Design review of a nanobody against the Cas9 HNH domain

The target was the HNH domain of the CRISPR-associated endonuclease Cas9 from Campylobacter jejuni subsp. jejuni serotype O:2.

Target sequence: NHSQRAKIEKEQNENYKAKKDAELECEKLGLKINSKNILKLRLFKEQKEFCAYSGEKIKISDLQDEKMLEIDHIYPYSRSFDDSYMNKVLVFTKQNQEKLNQTPFEAFGNDSAKWQKIEVLAKNLPTKKQKRILDKNYKDKEQKNFKDRNL

Starting nanobody, numbered sequentially along the chain: QLQLVESGGGLVQPGGSLRLSCEASGFIFSLSMMYWYRQAPGKQRELVAFINTGGGAAYADSVKGRFTISRDNAKNTVYLQMNSLRPEDTAIYYCVTDLEVGGKRRTYWGKGTPVTVSS

In silico complex, binder last:
């Protein structure tokens, strides 16, 4: 209906504008305009230049170094098969190596200081990313999906 | 020797304001993330706010909009401006940093400055 279409069109326009803004920023920063760099800059701006899991400032020189940063799947791709933008954050490679095939809670939830930092950082992200980062029960959801598939 | 010295705590009425300061020494302040934690009696230590090396700040939901963290790298000082104080803000407030020493992440805490919000 009209309401659903208007909502879809608004989201499409917002995504296009965000991508275009990232392309302009690539040019400003002397980065090659390609899909990976555009995505990195989009995440960089959304995260207000914070690494999503450490809170460390991401410098322009970090964006230019292909080995310094990774685009992390919040729910690991091997378990979720979710490659959407809402399942992605920009992090330092070291943080992603500590997380591996885990959700943020599975990887960092047992370190109270680290987890509180992640909780604070997540509140500045879109609601869908925030929910994924803060999800403490992904393993239960994964087990339910497995059982449903095998019935 | 690493030191974190908090000051500016005290007794204040609800709705009032305080400005906490933490003077740091013994490490390169401008290259370190700085944190404010608090601990109320009988409660766990709670992250209040932090500020990264570029001045980017993040806040716990309980203080967002009321507290502002800032840093002055020339003075090796981090601040916490606390406005619209509530009784639930009563706690000992700690200045905190984490550093890599000998390849290992270590967390360093100041002694704390008490804040009491009471009529």
């Amino acid at each position: 209906n009209h309401s659903q279409r208007a909502k879809i069109e608004k989201e499409q326009n917002e995504n296009y504008k965000a991508k275009k803004d990232a392309e302009l920023e690539c040019e400003k920063l002397g980065l090659k305009i390609n899909s990976k760099n555009i995505l990195k800059l989009r995440l960089f701006k959304e995260q207000k230049e914070f690494c999503a899991y450490s809170g460390e400032k991401i410098k322009i020189s970090d964006l230019q170094d292909e080995k310094m940063l990774e685009i992390d799947h919040i729910y690991p791709y091997s378990r979720s098969f979710d490659d959407s933008y809402m399942n992605k954050v920009l992090v330092f490679t070291k943080q992603n190596q500590e997380k591996l095939n885990q959700t943020p809670f599975e990887a960092f939830g047992n370190d109270s200081a680290k987890w509180q930092k992640i909780e604070v950082l997540a509140k500045n992200l879109p609601t869908k990313k925030q929910k994924r980062i803060l999800d403490k029960n992904y393993k239960d959801k994964e087990q339910k999906n497995f059982k449903d598939r095998n019935l | 020797q690493l030191q974190l010295v908090e000051s500016g705590g005290g007794l204040v009425q609800p709705g009032g304001s305080l400005r906490l300061s933490c003077e740091a020494s013994g490490f390169i302040f401008s290259l370190s993330m700085m944190y404010w934690y608090r601990q109320a009696p009988g409660k766990q230590r709670e992250l209040v706010a932090f500020i990264n090396t570029g001045g980017g700040a993040a806040y716990a939901d309980s203080v967002k909009g009321r507290f502002t963290i800032s840093r002055d790298n020339a003075k090796n000082t981090v601040y916490l401006q606390m406005n619209s104080l509530r009784p639930e803000d009563t706690a000992i407030y700690y200045c905190v940093t984490d550093l890599e020493v000998g390849g290992k992440r270590r967390t360093y805490w100041g002694k704390g400055t008490p804040v009491t919000v009471s009529s």

All structures and binding effects here were predicted by computation, and none was measured experimentally.

When the first trial put F to D at position 50 into the binder, predicted affinity fell sharply. In the starting design, this CDR2 ring lay against the target's F50, G55, K117, V120 and L121. With aspartate, no reliable complex could be modelled, probably because a short, charged side chain was a poor substitute on so hydrophobic a patch. The starting design remained the baseline.

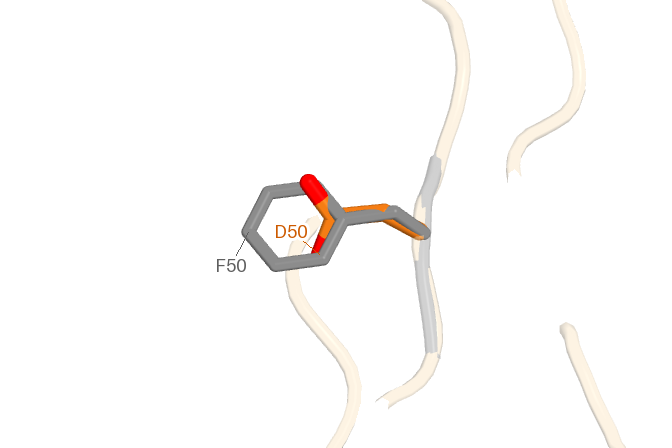
F to D at position 50, with the old binder overlaid on the new pose, the old side chain gray and the new one orange; target residues, blue elsewhere, are too distant to appear. Dashes in these pictures mark polar contacts in a single prediction; the text follows the consensus of the predictions, so the two can differ.

The second trial concerned M to L at position 33, in CDR1. It hurt predicted binding badly and was dropped. Methionine had rested on the target's loop residues G55 and E56, whereas the leucine variant could not be placed with confidence. Both side chains are hydrophobic, so methionine's reach and unbranched shape may have been what mattered.

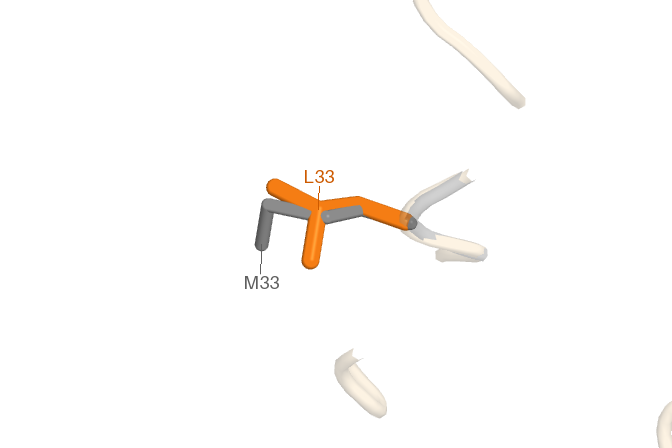
M to L at position 33, with the old binder overlaid on the new pose and no target residue near enough to draw.

Carrying A to L at position 58, the binder was predicted to bind better than the baseline. This CDR2 alanine had only grazed the target's F50, V120 and N124. Leucine settled against target F50, V120 and L121, plausibly covering hydrophobic surface that a methyl group left open. The binder's Y37 also gained packing and a backbone hydrogen bond at target A113, while binder F50 lost contact with target V120. This variant became the baseline.

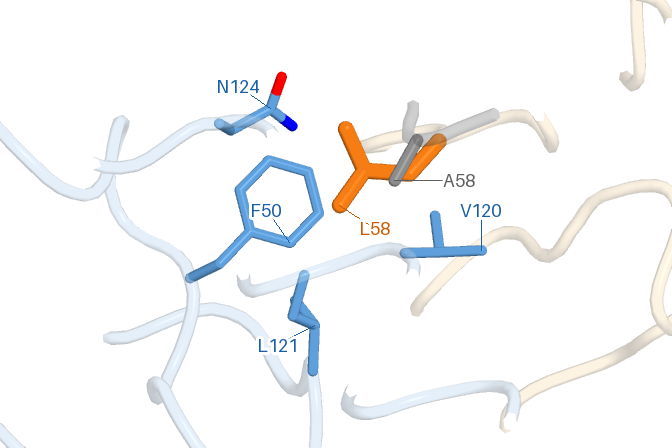
A to L at position 58, with target F50, V120, L121 and N124.

G to E at position 54 made predicted binding much weaker and was not kept. The CDR2 glycine had made glancing contact with target K57. Although glutamate can pair with lysine, the variant had no dependable bound arrangement. The loop may have needed glycine's small size or backbone freedom.

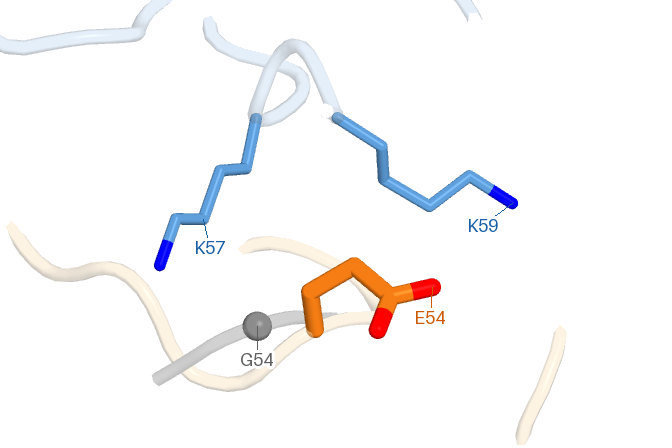
G to E at position 54, with target K57 and K59.

When R to G at position 105 went into CDR3, predicted affinity fell, so arginine stayed. In the baseline it sat near the similarly charged target K94, while glycine made no lasting contact. Removing a repulsion did not explain the loss, though glycine may have made the loop too flexible.

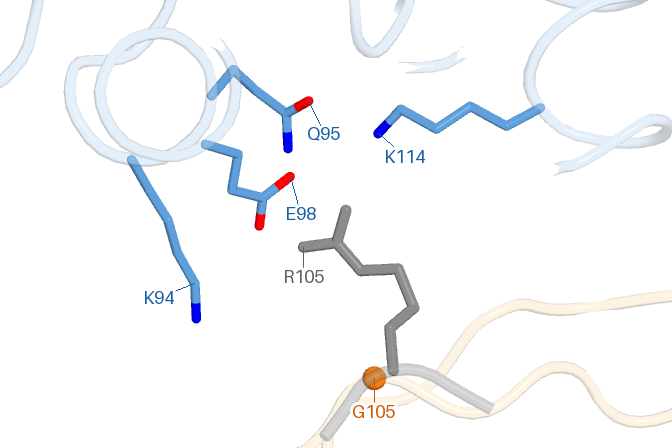
R to G at position 105, with target K94, Q95, E98 and K114.

Next came E to D at position 100, also in CDR3. It left predicted binding about the same and was not adopted. The shorter acid gave up glutamate's salt bridge to target K94, and binder F50 lost its contact with target F50. Neither interaction appeared essential in this setting.

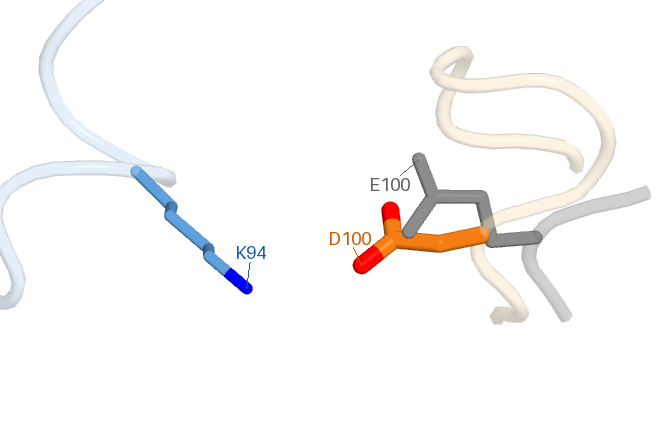
E to D at position 100, with target K94.

With T to H at position 53, the binder was expected to bind far worse than the baseline, which was retained. This CDR2 threonine had no persistent target contact, yet histidine left the binding mode uncertain. The contacts offered no explanation, but the larger ring might have disturbed the loop.

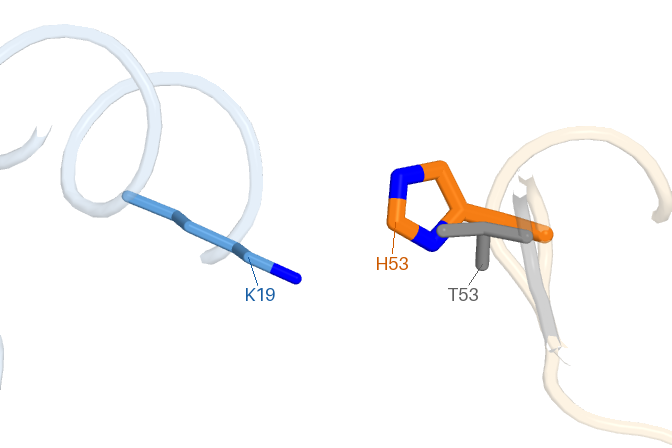
T to H at position 53, with the old binder overlaid on the new pose and target K19 drawn.

G to V at position 56 greatly weakened modelled binding and was discarded. The glycine, also in CDR2, had just brushed target F50, and no trustworthy pose emerged with valine. Despite that aromatic neighbour, a branched hydrophobic residue seemed to fit poorly, perhaps because it restricted the backbone.

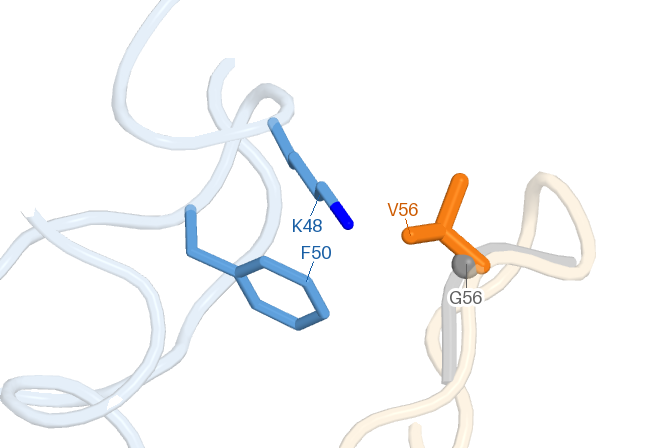
G to V at position 56, with the old binder overlaid on the new pose and target K48 and F50 drawn.

When D to E at position 98 was introduced, predicted affinity rose. The CDR3 aspartate had scarcely reached K117, on a target helix, whereas glutamate formed a salt bridge with it. The extra methylene probably brought the same charge within pairing distance. Binder F50 also regained its packing against target V120. The mutation joined L58 in the baseline.

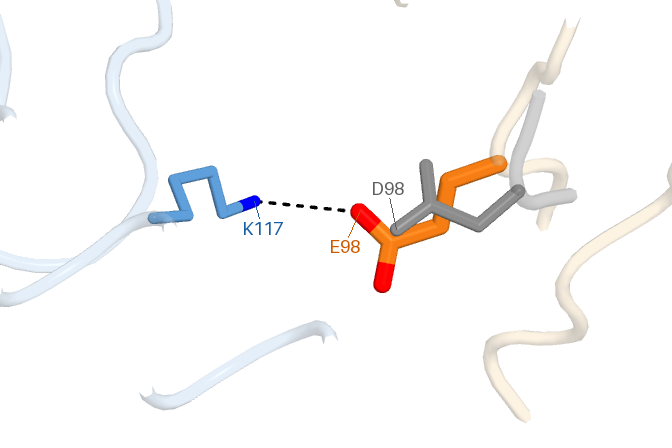
D to E at position 98, with target K117.

The tenth trial was a reversion, L to A at position 58. It hurt predicted binding, and leucine was retained. Packing against target F50, V120, L121 and N124 dwindled to faint contact with F50, V120 and N124. Binder Y37 lost its hold on target A113, and binder R105 moved its salt bridge from target E56 to D111, near the positive target residues K114 and K117. Leucine's predicted advantage thus held in a second background.

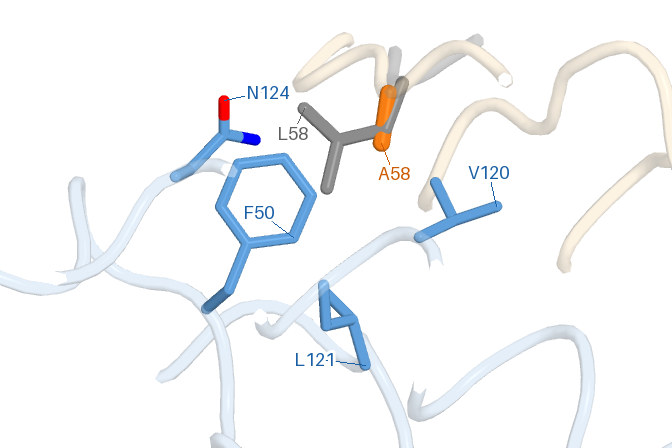
L to A at position 58, with target F50, V120, L121 and N124.

Carrying R to F at position 105, the binder was predicted to bind much like the baseline, which stayed unchanged. Arginine's salt bridge to target E56 gave way to packing against target K94, and binder T53 gained a hydrogen bond to target E56. Together with the glycine result, this suggested that a substantial side chain mattered more here than a positive charge.

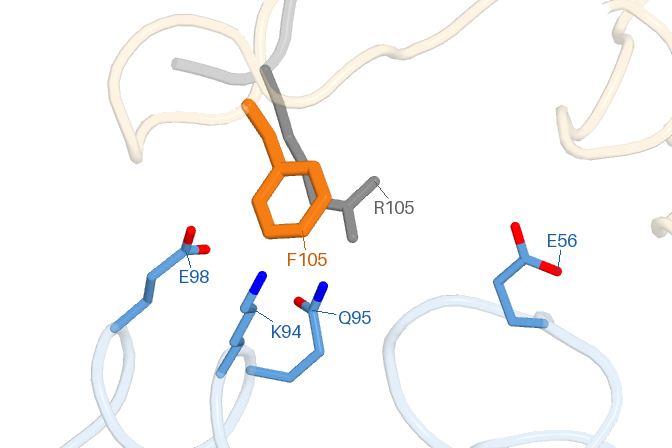
R to F at position 105, with target E56, K94, Q95 and E98.

G to E at position 54, repeated on the baseline that now included binder E98, again made predicted binding much weaker and was rejected. Glycine had lightly touched target K57, and the glutamate variant once more lacked a convincing pose. The salt bridge added in CDR3 apparently could not compensate.

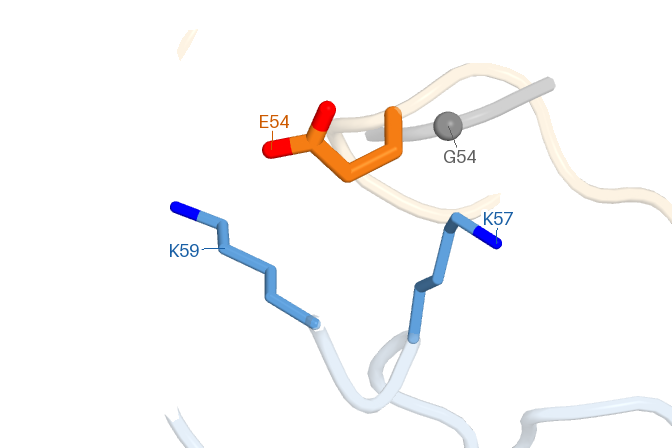
G to E at position 54 on the updated baseline, with target K57 and K59.

When G to D at position 56 entered the binder, computed affinity dropped steeply, so glycine stayed. Where glycine had only skimmed target F50, aspartate packed against it and formed a salt bridge with target K57. Binder Y37 and T53 also gained contacts with target Q116 and E56, respectively. However, binder N52 lost its packing on target K57, binder L58 left target V120, binder E100 lost its bridge to target K94, and binder E98 approached the negative target D111. The local gains seemed to come at the expense of the wider fit.

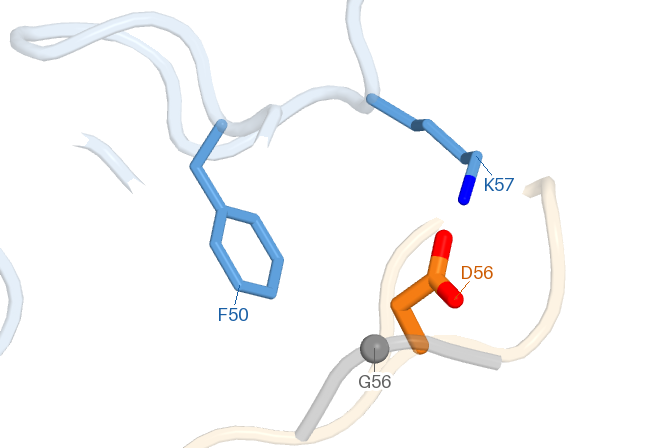
G to D at position 56, with target F50 and K57.

The following trial brought Y to D at position 35, in CDR1. It helped predicted binding and was carried into the baseline. Tyrosine had packed against target K117 and hydrogen bonded to it, while aspartate made a salt bridge, plausibly a better match for the lysine's charge. Binder E98 lost its own bridge to that lysine and lay near target D111. Binder R105 meanwhile exchanged target E56 for salt bridges with the target's E98 and D111, so the benefit may have reflected a broader rearrangement of charges.

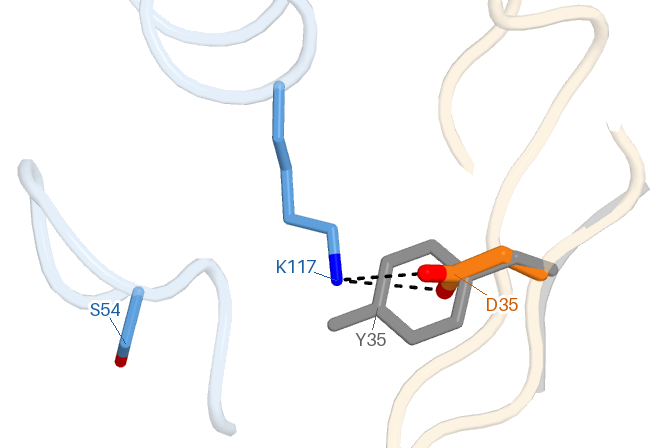
Y to D at position 35, with target S54 and K117.

Bearing G to W at position 56, the binder was predicted to bind far worse than the baseline, and the mutation was set aside. Tryptophan lay against target F50 and K57, where glycine had hardly met F50, so the contacts did not account for the loss. With valine, aspartate and tryptophan all faring badly, the likeliest reading was that this loop depended on glycine's backbone geometry.

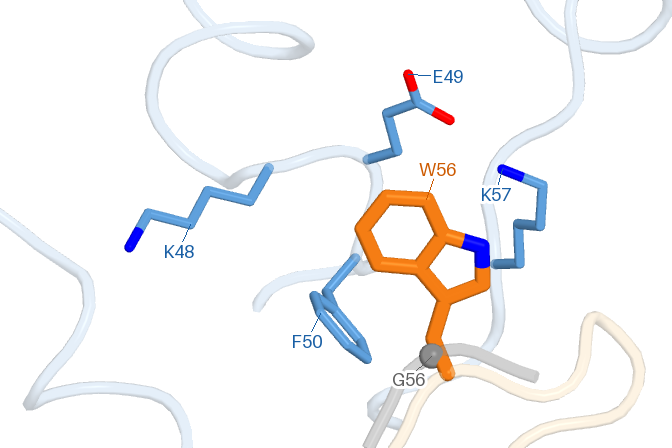
G to W at position 56, with target K48, E49, F50 and K57.

T to F at position 107 made little difference to predicted binding and was not carried forward. The CDR3 threonine had no stable target contact, while phenylalanine rested on target A113. Binder M33 lost contact with target S54, and binder E98 moved away from target D111. Binder R105 lost its bridge to target E98 and came near target K94. These gains and losses may have cancelled.

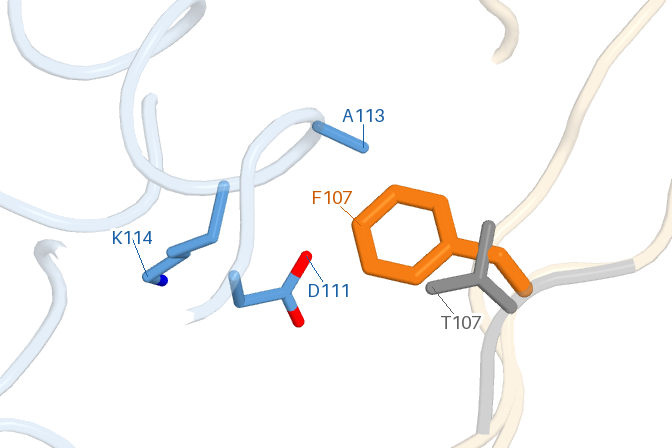
T to F at position 107, with target D111, A113 and K114.

The best design overall combined Y to D at position 35, A to L at position 58 and D to E at position 98. It was predicted to bind far better than the starting design, and its interface was modelled with confidence.

Final sequence: QLQLVESGGGLVQPGGSLRLSCEASGFIFSLSMMDWYRQAPGKQRELVAFINTGGGALYADSVKGRFTISRDNAKNTVYLQMNSLRPEDTAIYYCVTELEVGGKRRTYWGKGTPVTVSS

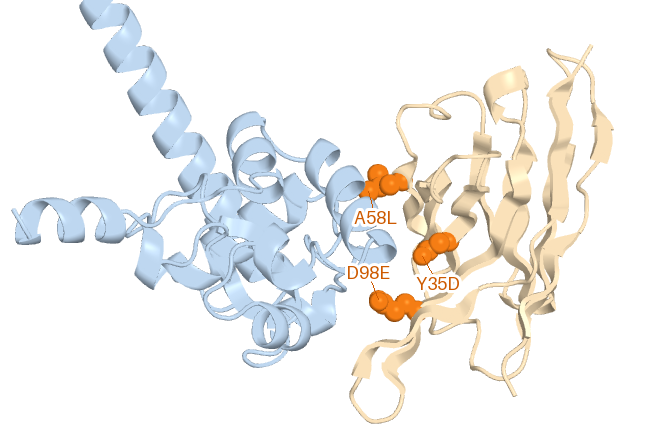
The whole final complex, with the target pale blue, the binder pale orange and the side chains that differ from the start as orange spheres.

Overall, the predictions favored a binder that covered the target's hydrophobic patch at F50, V120 and L121, using phenylalanine at binder position 50 and leucine at 58. They also favored an acid within reach of target K117. Glutamate at binder position 98 supplied one until aspartate at 35 took over the bridge, and its value was not retested afterward. In the binder's framework, Y37 met target A113, R45 and L47 made backbone hydrogen bonds to target Q116, and D61 paired with target K123, although no trial varied these positions.

Along the target loop from S54 to K57, the predictions favored keeping the binder's M33, T53, G54 and G56, since every replacement tried there was heavily penalized. CDR3 was more tolerant, accepting either acid at 100, arginine or phenylalanine at 105, and threonine or phenylalanine at 107. The binder choices to avoid, on this computed evidence, were aspartate at 50, alanine at 58, glycine at 105, leucine at 33 and added bulk at 53, 54 or 56, even where the new side chain made attractive contacts of its own.